The target was the growth inhibitor PemK from Methanolobus halotolerans, possibly a single domain of it: MMRHGNTWKKSGSRKNMIAKWEVAVVDYPFTDGSGKKLRPTLVLTDPIQNDVILCQVTTKKPQDNYAVTLTSADMEYGPIKYPSWIRINKIFTLETKFIEFSIGKINQSKQHEVSSVLAKLFKNT

The starting binder was a 121-residue nanobody: QVQLQESGGGLVQAGGSLRLSCAASGRTDLIVRAGWFRQAPGTEREFVAAIQLFDDKTYYADSVKGRFTISIDKAKNTVYLQMNSLKPEDTAVYYCAAVAKEDDGDFERYWGQGTQVTVSS

This is the structural model for those sequences.
């Protein structure tokens, strides 16, 4: 296991903190816990006491009504390679130290769409 | 899958320069970030430098900023670390690392075997 000391961010830099609406690659065991796989996520909040709230990003089309598409056209910067889905209902909390790096940030149109689906999730369920 | 092979390590006097190379092979078209880490005996591996492939943005640890330069030759699938003004504190095994986007939408980190850099006073 080589997780410790593997962070791609320079030590001690607060200016490189993850921000709301970034697509982040995280070291989180959603499935097998191998530590070799890093997962794409959408950051839903700025850091709150070194924690962020995120939701999953996947290339597999979900069966529920709370996913939105994510393509390179939806990125303000940081293109993505494969068409993906933001799984709005797959929310979790993570300490910022487990964020490996940011791919980029979703554009304002997609931010609005995600916000609308978040509201729908909590209103209807 | 990605394989990484470092070269260019060796012994150099303080104040000298050294250039490390990391040749990538396999599914190199999937690499999104490449970089260098180092580990001295009795310490944890630490970040040195990284380059983001889509826009060539670079990142450096504070301890090497201004002295080290990361670069990439995409045609050769090779990442370089130019190390100038070397200090004895830079003595370590240097590891090339890369992160690649996998077919399933996840990312995977790959490591080279390491190359020794020794800086004598």
């Amino acid at each position: 296991m080589m997780r410790h000391g593997n962070t791609w961010k320079k030590s001690g830099s607060r200016k490189n903190m993850i921000a709301k609406w970034e697509v982040a690659v995280v070291d989180y065991p959603f499935t097998d816990g191998s530590g070799k796989k890093l997962r794409p996520t959408l950051v839903l909040t700025d850091p709150i006491q070194n924690d962020v709230i995120l939701c999953q990003v996947t290339t597999k089309k979900p069966q529920d009504n709370y996913a939105v598409t994510l393509t390179s056209a939806d990125m303000e910067y940081g293109p993505i390679k494969y068409p993906s889905w933001i799984r709005i209902n797959k929310i979790f909390t993570l300490e910022t130290k487990f964020i490996e790096f940011s791919i980029g940030k979703i554009n304002q149109s997609k931010q609005h769409e995600v916000s609308s689906v978040l509201a729908k999730l909590f209103k209807n369920t | 899958q990605v394989q990484l092979q470092e070269s260019g390590g060796g012994l150099v006097q303080a104040g000298g320069s050294l250039r490390l190379s990391c040749a990538a092979s396999g599914r190199t078209d999937l690499i999104v970030r490449a970089g260098w880490f180092r580990q001295a005996p009795g310490t944890e591996r630490e970040f040195v430098a990284a380059i983001q492939l889509f826009d060539d943005k670079t990142y450096y640890a504070d301890s090497v900023k201004g002295r080290f330069t990361i670069s990439i030759d995409k045609a050769k699938n090779t990442v370089y670390l130019q190390m100038n003004s070397l200090k004895p504190e830079d003595t370590a095994v240097y590891y090339c690392a890369a992160v690649a986007k996998e077919d399933d939408g996840d990312f995977e980190r790959y490591w080279g075997q390491g190359t020794q850099v020794t800086v004598s006073s």

The site combined target strands carrying Val25, Leu38, Phe101 and Ile103 with loops around Trp8, Lys37, Thr59 and Tyr82. The nanobody's framework and all three CDRs gathered around the target's Trp8, while CDR3 also ran along the target's Lys37 to Pro40 stretch. Numbering is sequential along each chain, not by an antibody scheme. All structures and binding effects described here were computed, not measured.

## Round 1: positions 33 and 105

With p.Arg33Ser and p.Gly105Asp, the predicted association deteriorated sharply from that of the starting design, the current lead. The binder's Arg33, in CDR1, had rested against the target's Trp8 and Phe101, and its Gly105, in CDR3, had grazed the target's Pro40 and Thr59. The variant had no reliable pose. Serine may have left a gap, or aspartate may have crowded the loop, but the two effects could not be separated.

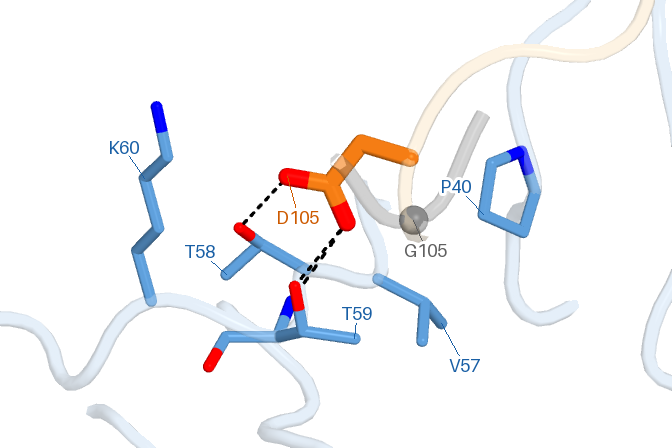
The p.Gly105Asp replacement near target Pro40 and Thr59, with the old side chain gray, the new one orange and target residues blue. In every panel, a dashed line is a polar contact in that particular model; the text goes by what most predictions agree on, which may be fewer bonds.

## Round 2: position 99

For p.Val99Met, the prediction was a large loss of affinity. The CDR3 valine had nestled among the target's Trp8, Leu38 and Phe101, and with methionine the binder could not be placed confidently. Both side chains are hydrophobic, so I suspect shape: the longer one may not fit a space suited to a compact, branched residue.

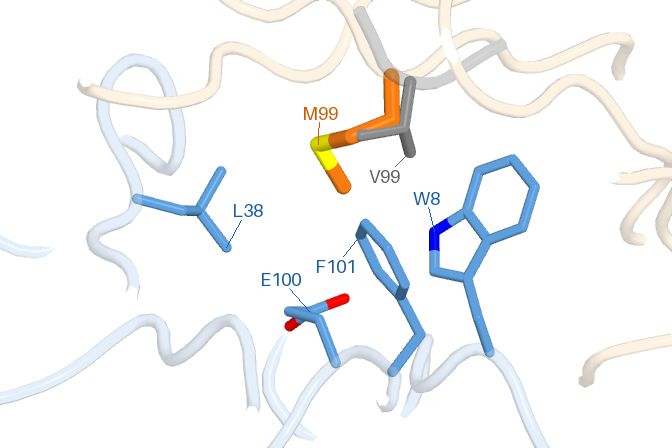
The p.Val99Met replacement with target Trp8, Leu38 and Phe101.

## Round 3: positions 104 and 107

The affinity of the variant carrying p.Asp104Lys and p.Phe107Leu, both in CDR3, was estimated to be close to the current lead's. Lysine gave up the salt bridge to target Lys37 and the backbone hydrogen bond to target Thr59. Leucine kept the packing on target Val25 and Leu38 and the main-chain hydrogen bond with Leu38, but no longer reached target Pro40 or Ile103. The lost contacts apparently mattered little, and the lead stayed unchanged.

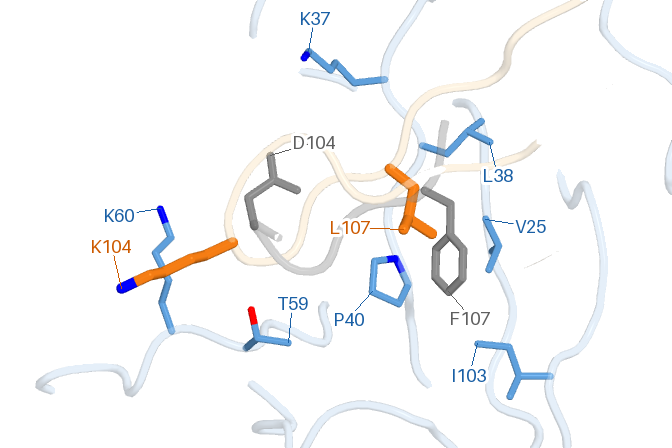
The p.Phe107Leu and p.Asp104Lys replacements with target Val25, Lys37, Leu38 and Thr59.

## Round 4: positions 33 and 106

Together, p.Arg33Tyr and p.Asp106Glu lowered the predicted affinity. In the lead, the binder's Arg33 lay on target Trp8 and Phe101, and its Asp106 formed a salt bridge with target Arg39. No dependable pose emerged for the variant. A rigid ring might fit poorly where arginine could bend, or the longer acid might misplace its charge; neither was tested alone.

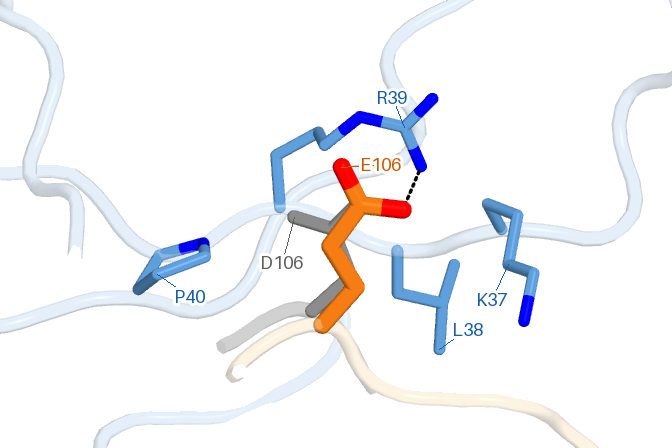
The p.Asp106Glu replacement with target Lys37, Leu38, Arg39 and Pro40.

## Round 5: position 108

Relative to the current lead, p.Glu108Asp gave an equivalent binder in the model. The shorter CDR3 acid kept the salt bridge to target Lys37 and also packed against it, while the binder's Phe47 lost touch with target Lys9. A flexible lysine can presumably meet either acid. Glutamate was kept.

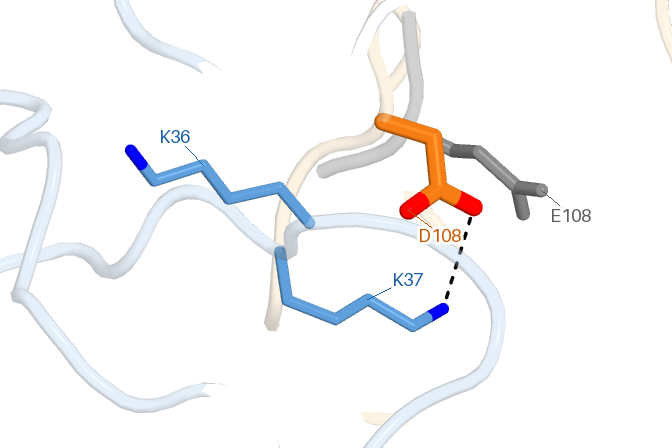
The p.Glu108Asp replacement with target Lys36 and Lys37.

## Round 6: position 102

With p.Glu102Tyr, computed affinity improved, and the variant became the current lead. The CDR3 glutamate had only brushed target Lys37 and Tyr82, and tyrosine only brushed Tyr82, so direct contacts did not explain the gain. Elsewhere, the binder's Phe107 picked up target Phe101 and its Arg109 picked up target Trp8, though its Phe54 left target Gly78. The loop may have settled more snugly on those aromatic residues.

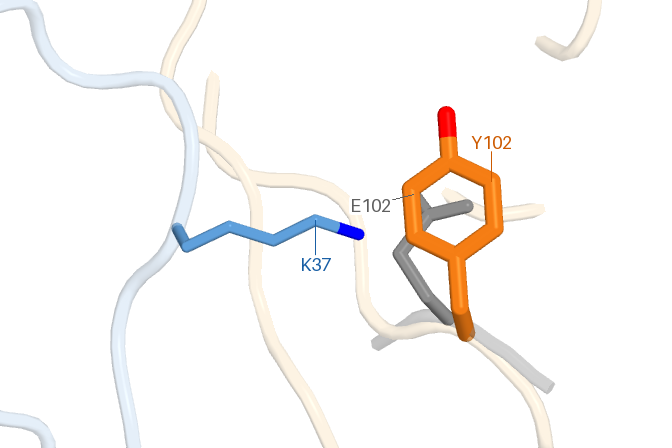
The p.Glu102Tyr replacement with target Lys37.

## Round 7: positions 106 and 107

With p.Asp106Asn and p.Phe107Leu, the modelled association seemed to hold. Aspartate had packed against target Arg39 in this lead, and asparagine hydrogen-bonded to it, suggesting that a neutral polar group could serve. Leucine again kept target Val25, Leu38 and the main-chain bond, while losing target Pro40, Phe101 and Ile103. New contacts from the binder's Phe54 to target Ile80 and Lys81 may have compensated. The pair was not carried forward.

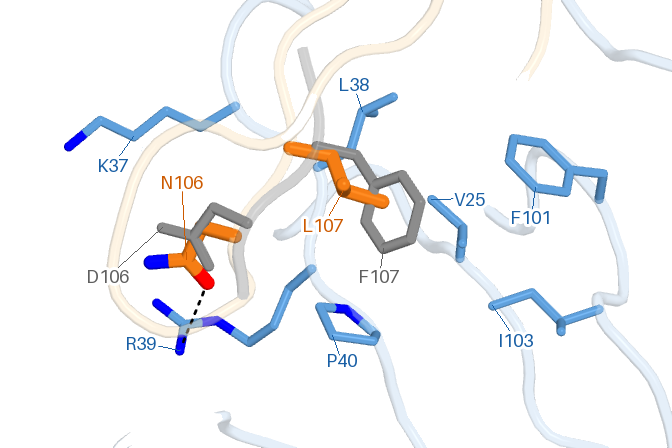
The p.Phe107Leu and p.Asp106Asn replacements with target Val25, Leu38, Arg39 and Phe101.

## Round 8: positions 104 and 109

The predicted result of p.Asp104Glu with p.Arg109Phe was a steep fall in affinity, and no trustworthy pose. The binder's Asp104 had made a backbone hydrogen bond to target Thr59. Its Arg109, late in CDR3, had lain across target Asn6, Trp8 and Leu38 and paired with target Glu100. Phenylalanine cannot form that salt bridge, which made it the likelier cause, although it was not tested alone.

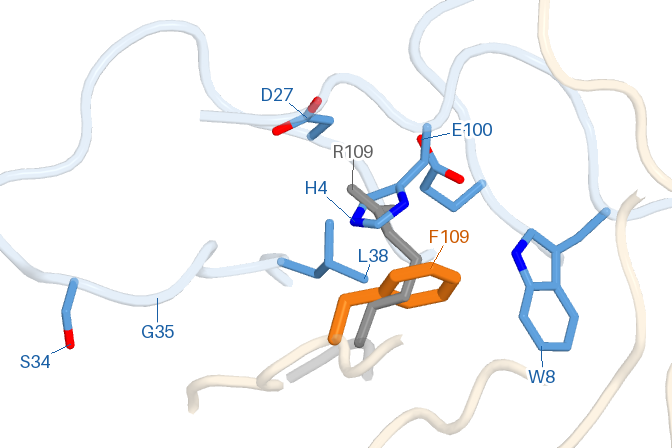
The p.Arg109Phe replacement with target Trp8, Leu38 and Glu100.

## Round 9: positions 54 and 98

The variant with p.Phe54Arg and p.Ala98Gln was estimated to bind more tightly than the current lead, and took its place. In CDR2, arginine leaned on target Pro79 as phenylalanine had; in CDR3, glutamine scarcely met target Trp8, like alanine before it. The binder's Lys101 lost a contact with target Lys81. These contacts offered no explanation, and both replacements went forward without either earning individual credit.

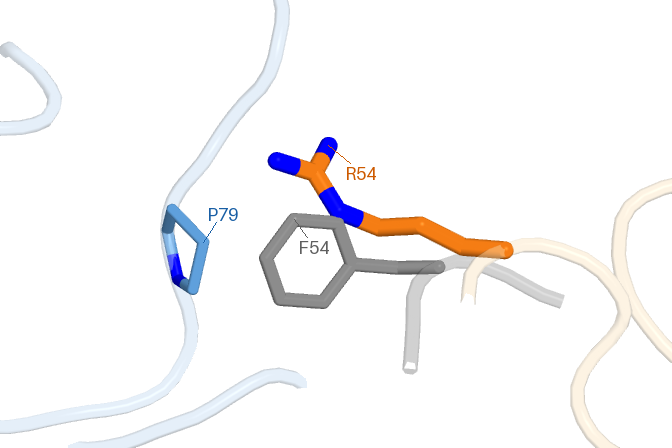
The p.Phe54Arg replacement with target Pro79.

## Round 10: position 97

Introducing p.Ala97Lys cut the predicted affinity heavily. Alanine, at the base of CDR3, had sat against target Trp8. Lysine kept that contact and added a hydrogen bond to the backbone of target Asn6 and a salt bridge to target Glu100, while the binder's Arg109 came off Trp8. The added bonds made the loss hard to explain; perhaps they could not pay for confining a long, charged side chain in a tight space.

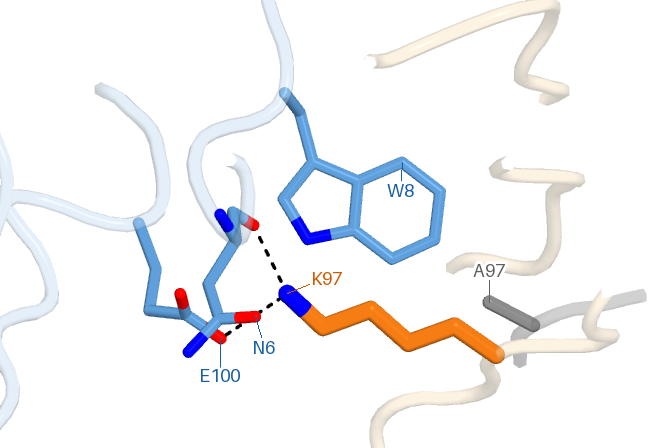
The p.Ala97Lys replacement with target Asn6, Trp8 and Glu100.

## Round 11: position 103

By prediction, p.Asp103Glu left the binder on a par with the current lead. The CDR3 aspartate had hydrogen-bonded to target Tyr82, whereas glutamate made only glancing contact. That bond seemed to be worth little, as is common where water can substitute. Aspartate stayed.

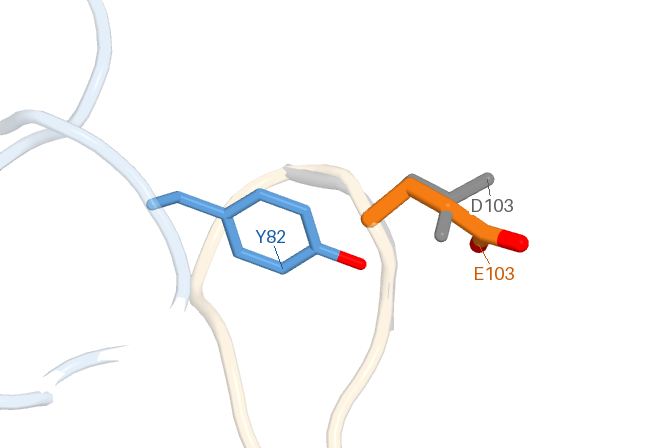
The p.Asp103Glu replacement with target Tyr82.

## Round 12: position 33

With p.Ala at the centre of the change, p.Arg33Ala left the computed affinity far below the current lead's, and the pose became uncertain. This time the loss could be assigned to position 33 alone. A methyl group probably could not supply the surface that arginine had laid against target Trp8 and Phe101, a shortfall that would also fit the serine variant of round 1.

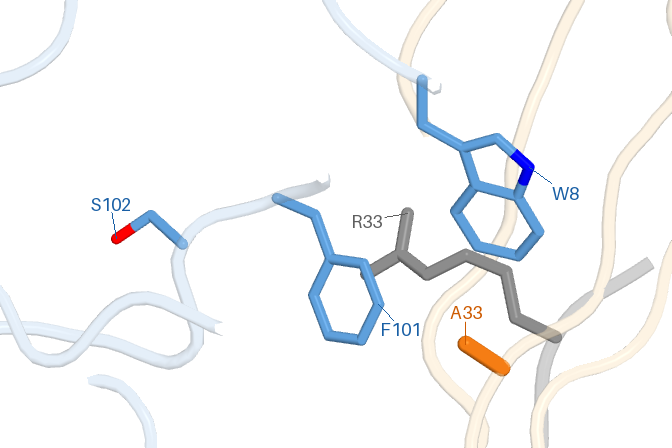
The p.Arg33Ala replacement with target Trp8, Phe101 and Ser102.

## Round 13: position 104

With p.Asp104Thr, the predicted association appeared unchanged. Threonine preserved the backbone hydrogen bond to target Thr59, an interaction that needs no acidic side chain. The binder's Asp62 gained a salt bridge to target Lys10, and its Asp103 packed on target Tyr82, without net benefit. The lead was retained.

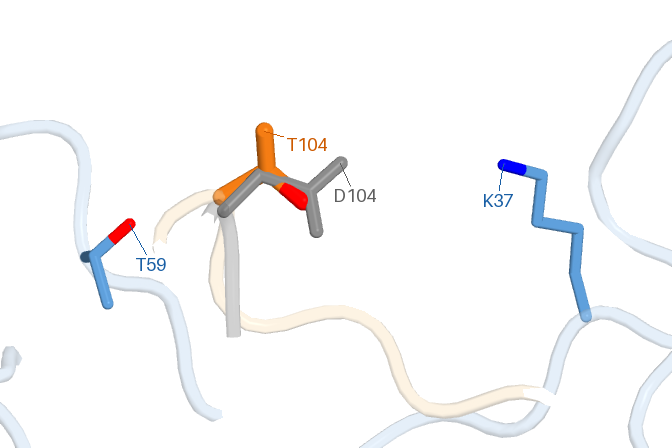
The p.Asp104Thr replacement with target Lys37 and Thr59.

## Round 14: position 35

For p.Gly35Phe, the model gave a large drop in affinity. The CDR1 glycine had hardly touched target Trp8. Phenylalanine packed against it, but the pose shifted, and the binder's Arg33, Phe37 and Ala97 all lost their hold on that tryptophan. Glycine's contribution was probably the room it left for the indole ring.

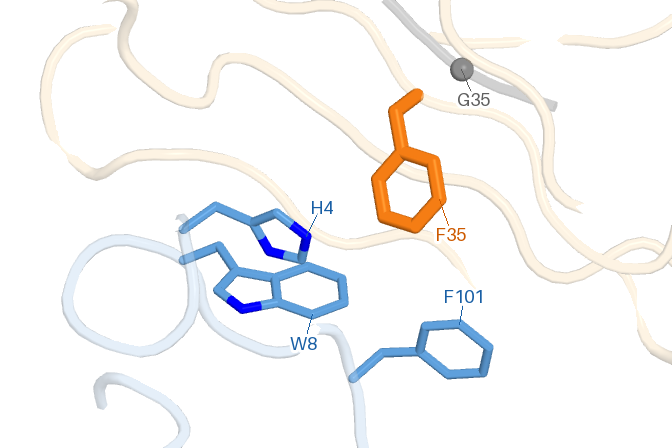
The p.Gly35Phe replacement with target His4, Trp8 and Phe101.

## Round 15: position 101

The affinity of p.Lys101Trp was estimated to be much higher than the current lead's, and it became the new lead. The CDR3 lysine had packed only against target Tyr82. Tryptophan spread across target Ile80, Lys81, Tyr82 and Ile103 and made a backbone hydrogen bond to Tyr82, which the binder's Asp103 now also packed against. The broad indole seemed to cover a largely nonpolar patch that the slender, charged lysine had left mostly unused.

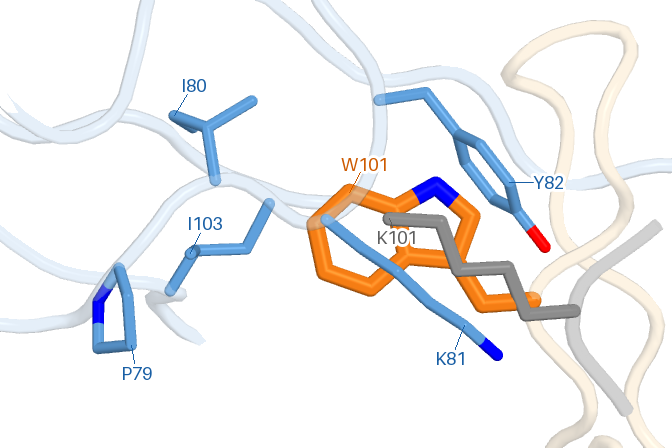
The p.Lys101Trp replacement with target Ile80, Lys81, Tyr82 and Ile103.

## Round 16: positions 33 and 102

Combining p.Arg33Ile with p.Tyr102Phe kept the predicted affinity about level. Isoleucine maintained the packing on target Trp8 and Phe101, suggesting that position 33 needed aliphatic bulk more than charge. Phenylalanine, like tyrosine, only skimmed target Tyr82, so the hydroxyl looked dispensable. The binder's Arg109 also gained a main-chain hydrogen bond with target Lys36. Neither replacement was adopted.

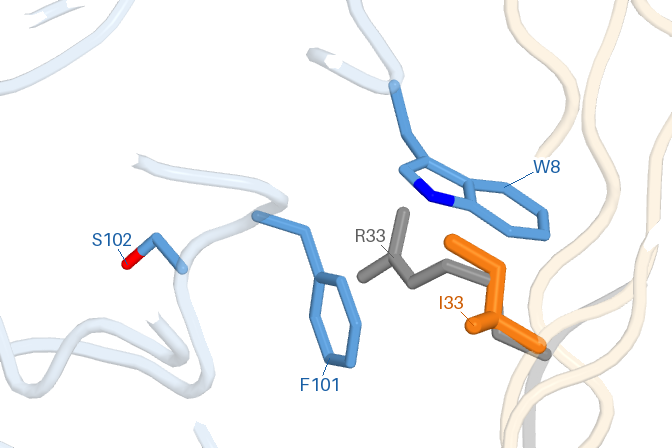
The p.Arg33Ile replacement with target Trp8, Phe101 and Ser102.

## Round 17: position 104

Relative to the current lead, p.Asp104Ser produced a comparable binder by calculation, and was not kept. Serine retained the backbone hydrogen bond to target Thr59, as threonine had, while the binder's Phe47 slipped off target Lys10. Side-chain identity again seemed to matter little here.

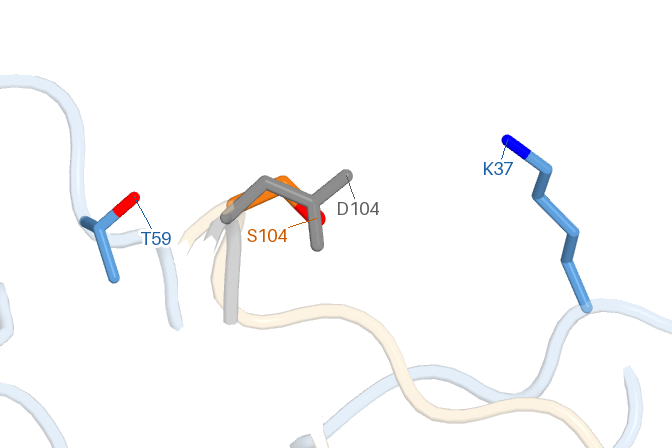
The p.Asp104Ser replacement with target Lys37 and Thr59.

## The resulting design

The best design was the lead from round 15, carrying p.Phe54Arg, p.Ala98Gln, p.Lys101Trp and p.Glu102Tyr. Its interface was modelled with confidence, and it was predicted to bind far better than the starting nanobody.

Its sequence was: QVQLQESGGGLVQAGGSLRLSCAASGRTDLIVRAGWFRQAPGTEREFVAAIQLRDDKTYYADSVKGRFTISIDKAKNTVYLQMNSLKPEDTAVYYCAQVAWYDDGDFERYWGQGTQVTVSS

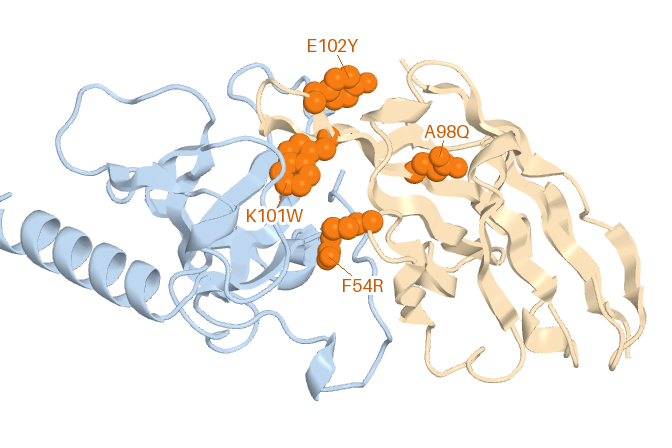
The final complex, with the target pale blue, the binder pale orange and the side chains that differ from the start as orange spheres.

## What the target asked of a binder

The predictions favored a close, uncrowded fit around target Trp8 and Phe101. On the binder, that meant glycine at 35, alanine at 97, valine at 99 and a substantial aliphatic stretch at 33, from arginine or isoleucine. Framework Phe37 and Phe47 completed the enclosure of Trp8 but were never varied.

Along CDR3, the models favored tryptophan at 101 against the target's Ile80 to Tyr82 loop, an aromatic residue at 102, and phenylalanine or leucine at 107 against target Val25 and Leu38. Arginine at 109, paired with target Glu100, looked worth keeping, and Arg54 and Gln98 were supported only as a pair. Binder positions 103, 104, 106 and 108 accepted some polar alternatives without predicted gain.

The predictions argued against enlarging binder positions 35, 97 or 99 and against shrinking 33 to a very small residue. Added contacts and salt bridges did not help when they came with extra bulk beside the target's Trp8.